The target is a DUF4286 domain-containing protein from Cytophagales.

Target sequence: MILYNITMNVDLRIEREFLRWMKDVHVPDVMNTGLPINNNVLKLLTEIDNGGATYTFQYWFQTMEDFLTYQSRYQSALQQQVADRYTNRYTSFRTLLEEV

Starting nanobody, numbered sequentially along the chain: DVQLVESGGGLVQPGGSLRLSCAASGFTFLISAMGWFRQAPGKEREFIGAIDWFGGRTYYAVSEKGRFTISRDNSKNTLYLQMNSLRPEDTAVYYCAASVWDSLSGKAELYDYWGQGTLVTVSS

Folding the sequences together gives this model.
Amino acid sequence: MILYNITMNVDLRIEREFLRWMKDVHVPDVMNTGLPINNNVLKLLTEIDNGGATYTFQYWFQTMEDFLTYQSRYQSALQQQVADRYTNRYTSFRTLLEEV
Amino acid sequence: DVQLVESGGGLVQPGGSLRLSCAASGFTFLISAMGWFRQAPGKEREFIGAIDWFGGRTYYAVSEKGRFTISRDNSKNTLYLQMNSLRPEDTAVYYCAASVWDSLSGKAELYDYWGQGTLVTVSS
């Protein structure tokens, strides 16, 4: 299986609202594309030095082909959805992993 | 693995205009910011400007403000540089660069992927 993992460090002042919107709106929109088969939302507990809260948003795809379809059709627009709402209130990076 | 390919370079007369393109391919989900740099022969690489790929916010080097405009089309994974009122000192190889990090910067070492460059010559 393929894991698409988005790590986000968010401003503490918006943390509660951000997490609620992600869970109520953004994560469902990603899942409603029909390409991911599961998701996890996890909080990083072992942060050493920053001014925010760090979360990982995980989406599982059965195959690389399914992920590449998601990237080509939906990823840009769904990432834009987050940026439109939270510009300058978070930083993020993305990784792609394979279950071994 | 992101590949960047610049195009649109060439010969242009002083006072003219040129639009450069940078097409991104591969794992384009990695791209969070993009920028333009240039290097004239015998000179150090110079930052032109950058764009927050999804937020659309731009940041320009002070010296380039007003003549150059950065834009993007996320649906085509393409970055643009519109250059107006070109001068002989604008002659250089122009590079696009991409960062996995969504912070805007003029520091080249903070960019993870680079194109091969496109030559712009401003001459009579």
């Amino acid at each position: 299986m393929i894991l698409y993992n988005i790590t986000m460090n968010v401003d503490l002042r918006i943390e509660r609202e951000f997490l609620r919107w992600m869970k109520d709106v953004h994560v469902p929109d990603v899942m409603n594309t029909g390409l991911p088969i599961n998701n996890n939302v996890l909080k990083l507990l072992t942060e050493i030095d920053n001014g925010g809260a760090t979360y990982t948003f995980q989406y599982w795809f059965q195959t690389m082909e399914d992920f590449l379809t998601y990237q080509s059709r939906y990823q840009s627009a769904l990432q834009q959805q987050v940026a439109d709402r939270y510009t300058n209130r978070y930083t993020s990076f993305r990784t792609l992993l394979e279950e071994v | 693995d992101v590949q960047l390919v610049e195009s649109g370079g060439g010969l242009v007369q002083p006072g003219g205009s040129l639009r450069l393109s940078c097409a991104a391919s591969g794992f384009t989900f990695l791209i969070s910011a993009m920028g333009w740099f240039r290097q004239a022969p015998g000179k150090e690489r110079e930052f032109i400007g950058a764009i927050d790929w999804f937020g659309g916010r731009t940041y320009y080097a002070v010296s380039e403000k007003g003549r150059f405009t950065i834009s993007r089309d996320n649906s085509k994974n393409t970055l643009y540089l519109q250059m107006n009122s070109l001068r002989p000192e604008d002659t250089a190889v122009y590079y696009c660069a991409a960062s996995v990090w969504d912070s805007l910067s003029g520091k080249a070492e903070l960019y993870d992927y680079w194109g091969q460059g496109t030559l712009v010559t401003v001459s009579s």

Every structure and effect described here comes from computational prediction, not from measurement.

True or false: R57Q/W101F/D102Q would boost the starting binder's affinity for the target? False; predicted affinity drops sharply. Originally, the binder's Arg57 in CDR2 hydrogen-bonds to target Asn88. In CDR3, Trp101 rests on target Phe93, while Asp102 lies against target Thr91 and hydrogen-bonds to Ser92. The variant cannot be placed reliably, and no single mutation can be blamed. The starting design remains the template, the best design so far, on which each step builds.

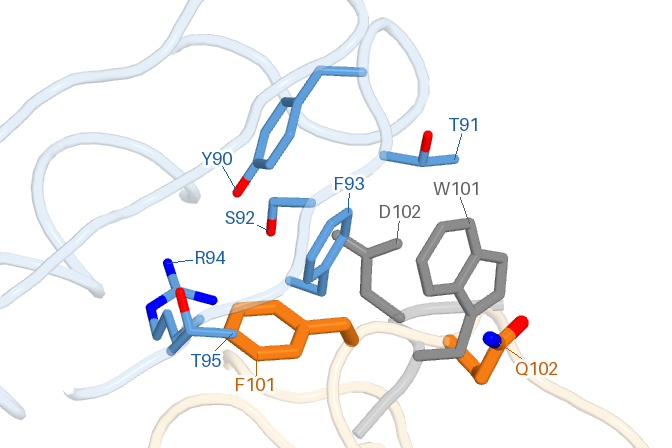
D102Q and W101F overlaid on the template's pose near target Thr91, Ser92 and Phe93, with old side chains gray, new ones orange and target residues blue. These views use one predicted model apiece and draw its polar contacts as dashes; the text goes by what most predictions agree on, which may be fewer bonds.

What is the expected binding outcome of F29Y/G55D? Probably much diminished binding. The binder's Phe29 in CDR1 nestles among target Tyr4, Phe67, Gln71, Gln75, Arg94 and Leu96, while Gly55 in CDR2 grazes target Ala83 and Thr87. An added hydroxyl may fit poorly in the crowded site, but with two mutations and no dependable model of the complex, that is a guess.

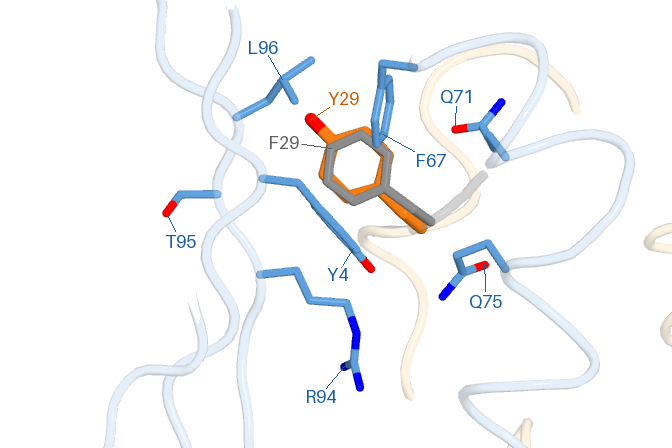
F29Y overlaid among target Tyr4, Phe67, Gln71, Gln75 and Arg94.

Is binding to the target enhanced by V100G? No, it is predicted to be greatly diminished. The binder's Val100 only brushes target Ser92 and Phe93, so direct contacts do not explain the loss. Glycine may loosen CDR3 just ahead of its contacting residues.

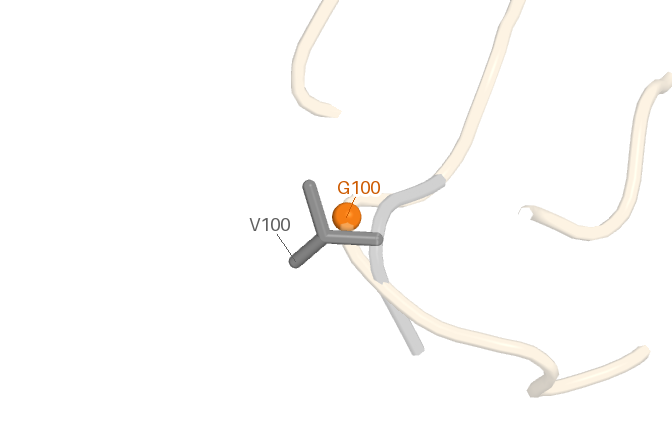
V100G overlaid on the template's pose, with no target residue near enough to draw.

Is the T28Y variant a stronger binder than the template? Yes, it is modelled as stronger. This CDR1 position keeps its backbone hydrogen bond to target Gln71, and tyrosine adds packing against that helix residue and a bond to its backbone. Binder Asn74 also gains a backbone hydrogen bond to target Ser76. A fuller hold on the helical surface plausibly explains the gain, and T28Y enters the template.

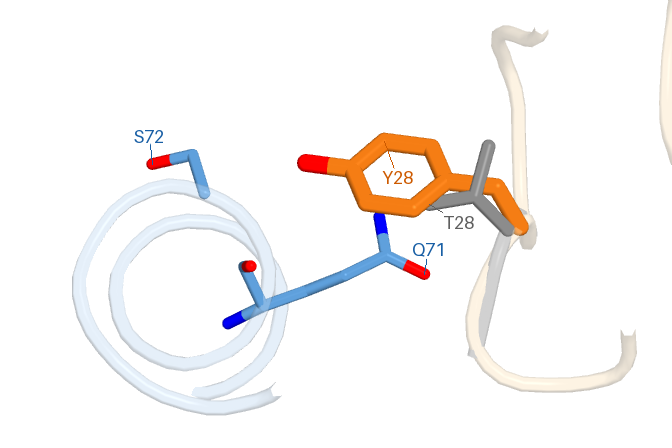
T28Y beside target Gln71 and Ser72.

I need a binder at least as good as the template. Does Y28T/W53R clear that bar? No, it is predicted to fall far short. Restoring threonine undoes the last gain, but the starting design had a defined interface with threonine, and this variant has none that can be trusted. Suspicion therefore falls on W53R. The binder's Trp53 hardly reaches target Gln80, so its ring may matter more for shaping CDR2.

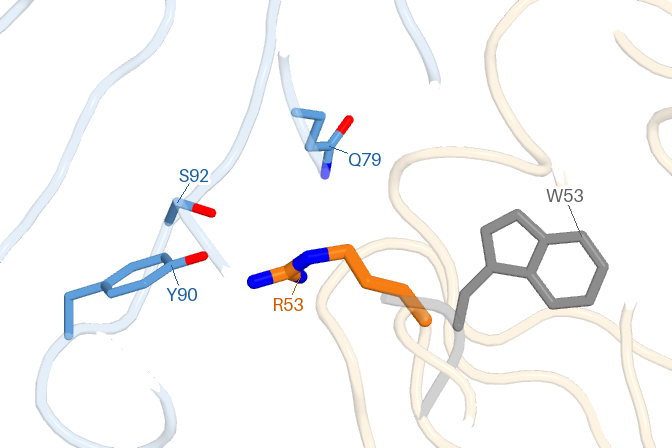
W53R overlaid near target Gln79, Tyr90 and Ser92.

True or false: F54Y/S103I would raise affinity? False; computed affinity falls steeply. In the template, Phe54 of CDR2 lies along target Ser76, Gln79 and Gln80, whereas Ser103 of CDR3 has no lasting partner. The variant's placement is uncertain, and this step cannot separate the two mutations.

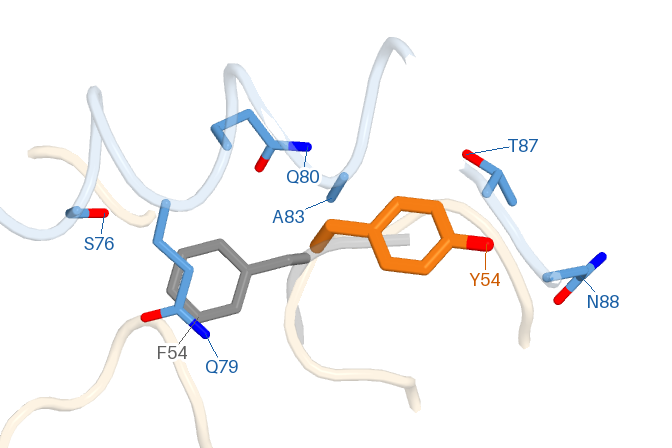
F54Y overlaid near target Ser76, Gln79 and Gln80.

What should we expect from S103I alone? Probably much weaker binding. This mutation is enough to unsettle the modelled complex, so the previous loss need not reflect F54Y. Since the binder's Ser103 has no steady target contact to lose, the contacts offer no explanation.

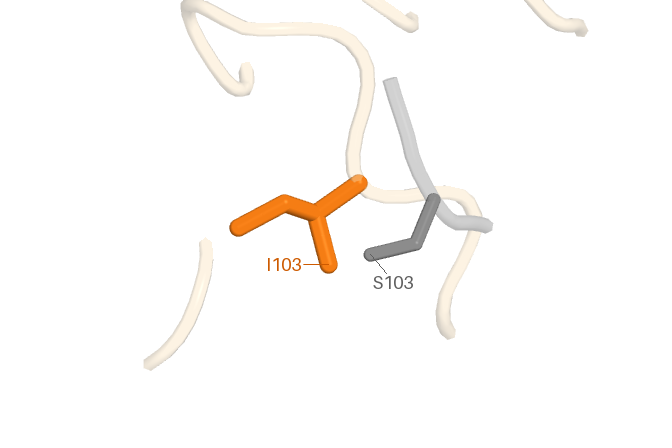
S103I overlaid on the template's pose, with no target residue in drawing range.

Does F29A enhance binding? No, predicted binding is essentially unaltered. Alanine gives up the ring's contacts with target Phe67, Arg94 and Leu96, but still meets Tyr4, Gln71 and Gln75 and adds a backbone hydrogen bond to Tyr4. The binder's Leu30 now covers target Arg94, Thr95 and Leu96, apparently compensating, although binder Tyr28 and Asn74 each lose a hydrogen bond. The template is unchanged.

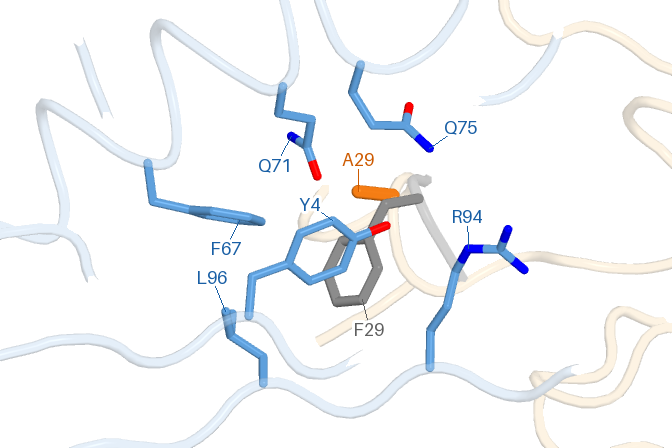
F29A among target Tyr4, Phe67, Gln71, Gln75, Arg94 and Leu96.

Is the R57S variant a stronger binder than the template? No, it is predicted to be far weaker, with no clear binding arrangement. Serine is probably too short to replace the hydrogen bond from binder Arg57 to Asn88 in a target loop. Losing arginine may also have contributed to the first step's result.

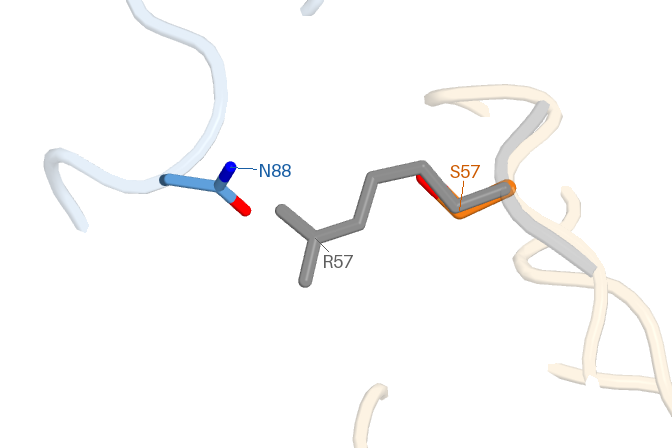
R57S overlaid near target Asn88.

Does F54Y/G55D at least match the template? Yes, and it surpasses it in the prediction. Binder Tyr54 keeps the packing on target Gln79 and the backbone bond to Gln80, and adds a hydrogen bond to Gln75, a natural partner for a hydroxyl. Binder Asp55 skims target Ala83, Thr87 and Asn88, and binder Ile31 gains a backbone bond to target Arg94. Both mutations enter the template and share the credit, although each appeared earlier in a losing pair.

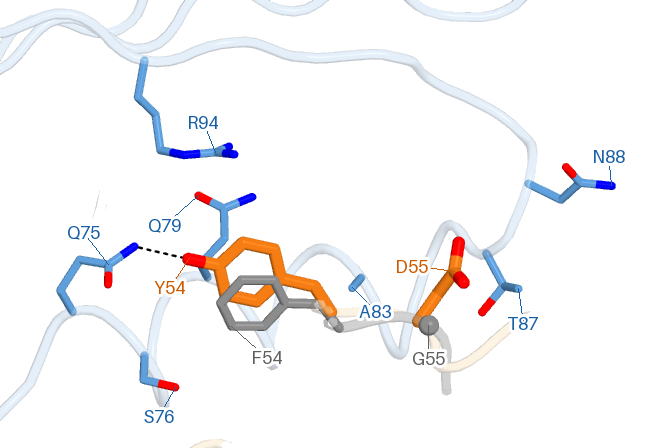
F54Y and G55D with target Gln75, Gln79, Ala83, Thr87 and Asn88.

True or false: F29A/S32G/S103I would boost affinity? True, predicted affinity goes up. Binder Ala29 again makes a backbone bond to target Tyr4, while its neighbour Leu30 settles onto target Arg94 and Thr95. Binder positions 31 and 32 lose their hydrogen bonds to Arg94, and binder Asn74 loses one to target Gln80. Elsewhere, binder Ile103 meets target Thr91, and binder Asp55 bonds to target Thr87.

All three mutations are carried forward. F29A was neutral and S103I very damaging on an earlier template, so context evidently matters. Glycine may help CDR1 rearrange, but its effect is not isolated.

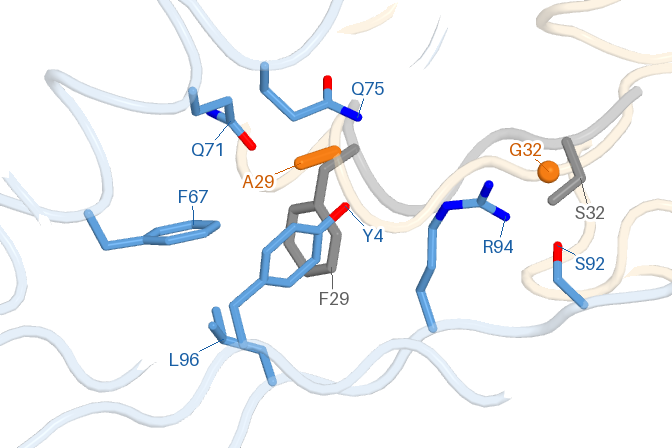
F29A and S32G with target Tyr4, Gln71, Gln75 and Arg94.

What is the expected outcome of A29F/Y54F? Probably diminished binding. Binder Phe29 regains its broad contacts, but the backbone bond to target Tyr4 disappears, and binder Leu30 leaves target Arg94 and Thr95. Binder Phe54 retains only target Gln79, losing the bonds to Gln75 and Gln80 and the contact with Arg94. Either reversion could be responsible.

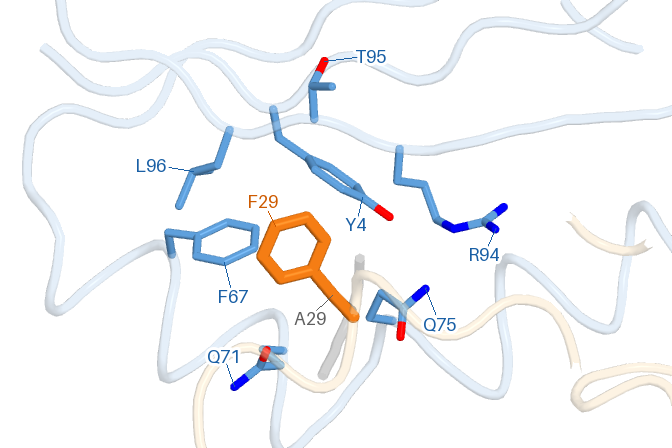
A29F among target Tyr4, Phe67, Gln71, Arg94 and Thr95.

Is binding enhanced by Y54L? No, it is computed to be diminished. Leucine still lies against target Gln79 and Arg94 and also reaches Tyr90, but the hydrogen bonds to Gln75 and Gln80 are gone. Binder Asp55 loses its bond to target Thr87, while binder Arg72 gains one to target Gln80. This polar patch seems to reward a side chain that can both pack and hydrogen-bond.

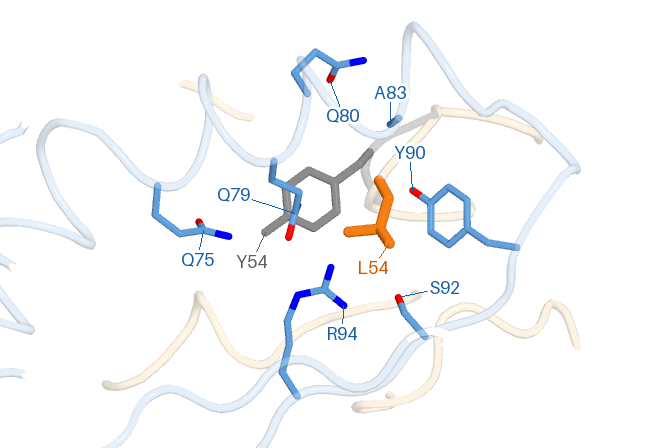
Y54L with target Gln75, Gln79, Gln80, Tyr90 and Arg94.

Is the I103G variant stronger than the template? No, the two are predicted to be equivalent. Removing the binder's side chain erases its contact with target Thr91, which suggests that this contact contributes little. The template keeps Ile103.

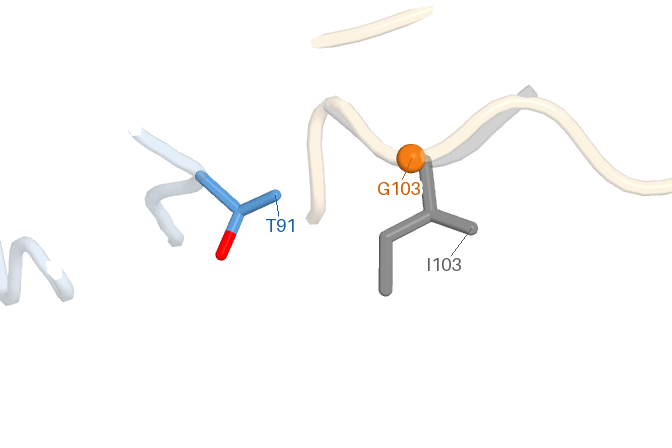
I103G beside target Thr91.

I need to keep at least the template's affinity. Does A29N/I103Y clear that bar? No, its predicted affinity falls far short. Binder Asn29 reaches target Phe67 but loses the backbone bond to Tyr4, and binder Tyr103 finds no steady partner. Because the contact with target Thr91 appears dispensable, a polar amide beside the target's aromatic rings is a plausible cause, though the bulky tyrosine could also be at fault.

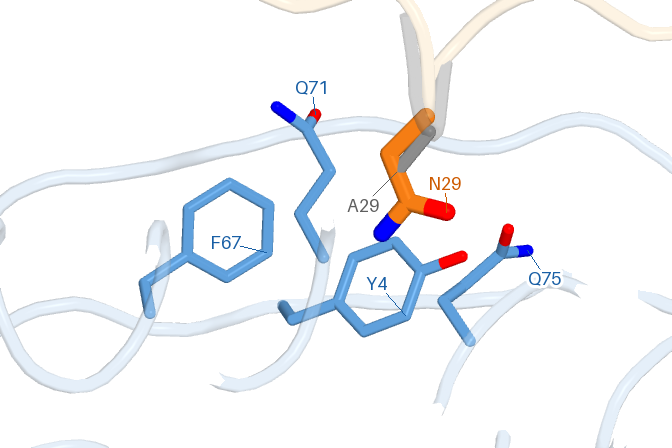
A29N among target Tyr4, Phe67, Gln71 and Gln75.

True or false: W101H would increase affinity? False; modelled affinity stays level. Histidine rests on target Phe93 as tryptophan does, so a smaller ring appears sufficient at this CDR3 position. The template retains Trp101.

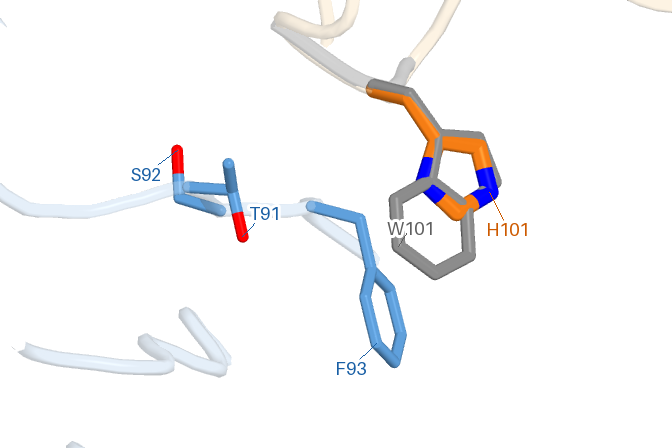
W101H near target Thr91, Ser92 and Phe93.

What binding outcome is expected for A29F/L30G/D102S? Probably a severe loss, and the variant has no reliable placement. Glycine removes the binder side chain that covers target Arg94 and Thr95, phenylalanine restores bulk next to it, and serine may be unable to reproduce the bonds from binder Asp102 to target Ser92. Their separate costs are unknown.

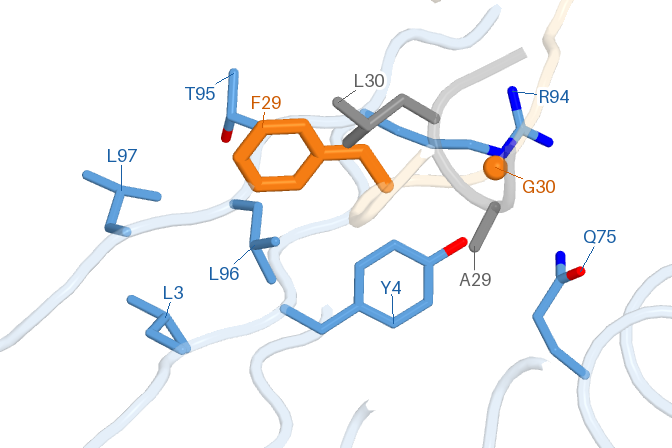
A29F and L30G overlaid near target Tyr4, Arg94, Thr95 and Leu96.

Is binding enhanced by D102H? No, it is predicted to be greatly diminished. Histidine preserves the backbone pairing with target Ser92 and one other hydrogen bond to it, but loses aspartate's additional bond to the Ser92 backbone. Its packing shifts from target Thr91 to Tyr90, and binder Asp55 loses its bond to target Thr87. A compact carboxylate, well suited to accepting a bond from a backbone amide, probably fits this strand better.

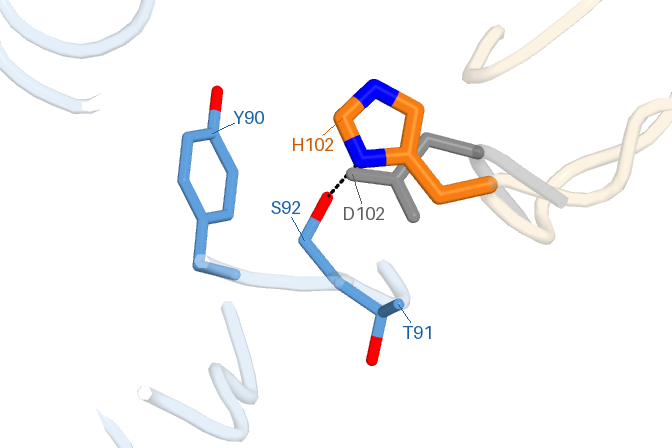
D102H beside target Tyr90, Thr91 and Ser92.

The best design carries T28Y/F29A/S32G/F54Y/G55D/S103I. It has a confidently modelled interface and is predicted to bind far better than the starting nanobody.

Final sequence: DVQLVESGGGLVQPGGSLRLSCAASGFYALIGAMGWFRQAPGKEREFIGAIDWYDGRTYYAVSEKGRFTISRDNSKNTLYLQMNSLRPEDTAVYYCAASVWDILSGKAELYDYWGQGTLVTVSS

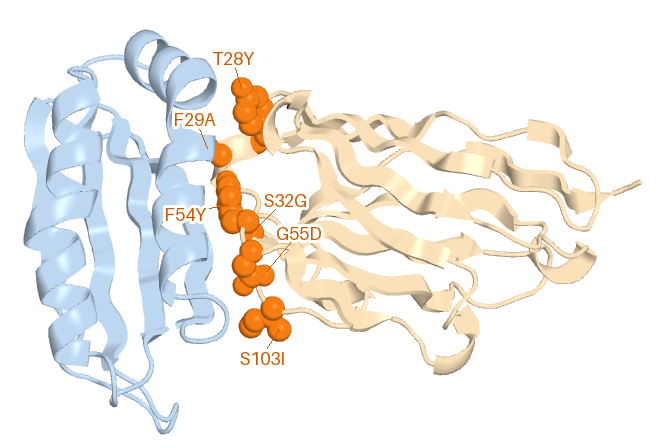
The final complex, with the target pale blue, the binder pale orange and side chains that differ from the start as orange spheres.

In CDR1, the predictions favor tyrosine at position 28 against target Gln71, alongside binder Phe27 on the target's hydrophobic Met64, Leu68 and Leu96. Position 29 accepts phenylalanine or alanine, with alanine allowing a backbone bond to target Tyr4 and leaving binder Leu30 to cover target Arg94 and Thr95. In CDR2, they favor Tyr54 for packing and hydrogen bonding among the target's glutamines, accompanied by Asp55 at target Thr87, and the long Arg57 reaching target Asn88. In CDR3, they favor Asp102 at target Ser92 and a ring, tryptophan or histidine, at position 101 against target Phe93.

The predictions argue against leucine at binder position 54, serine at 57, glycine at 100 and histidine at 102. Polar replacements at 29 and arginine at 53 also look risky, though they appear only alongside other mutations. Position 103 adds little through direct contact and depends on its surroundings, so a mutation there is best judged in the design that will carry it.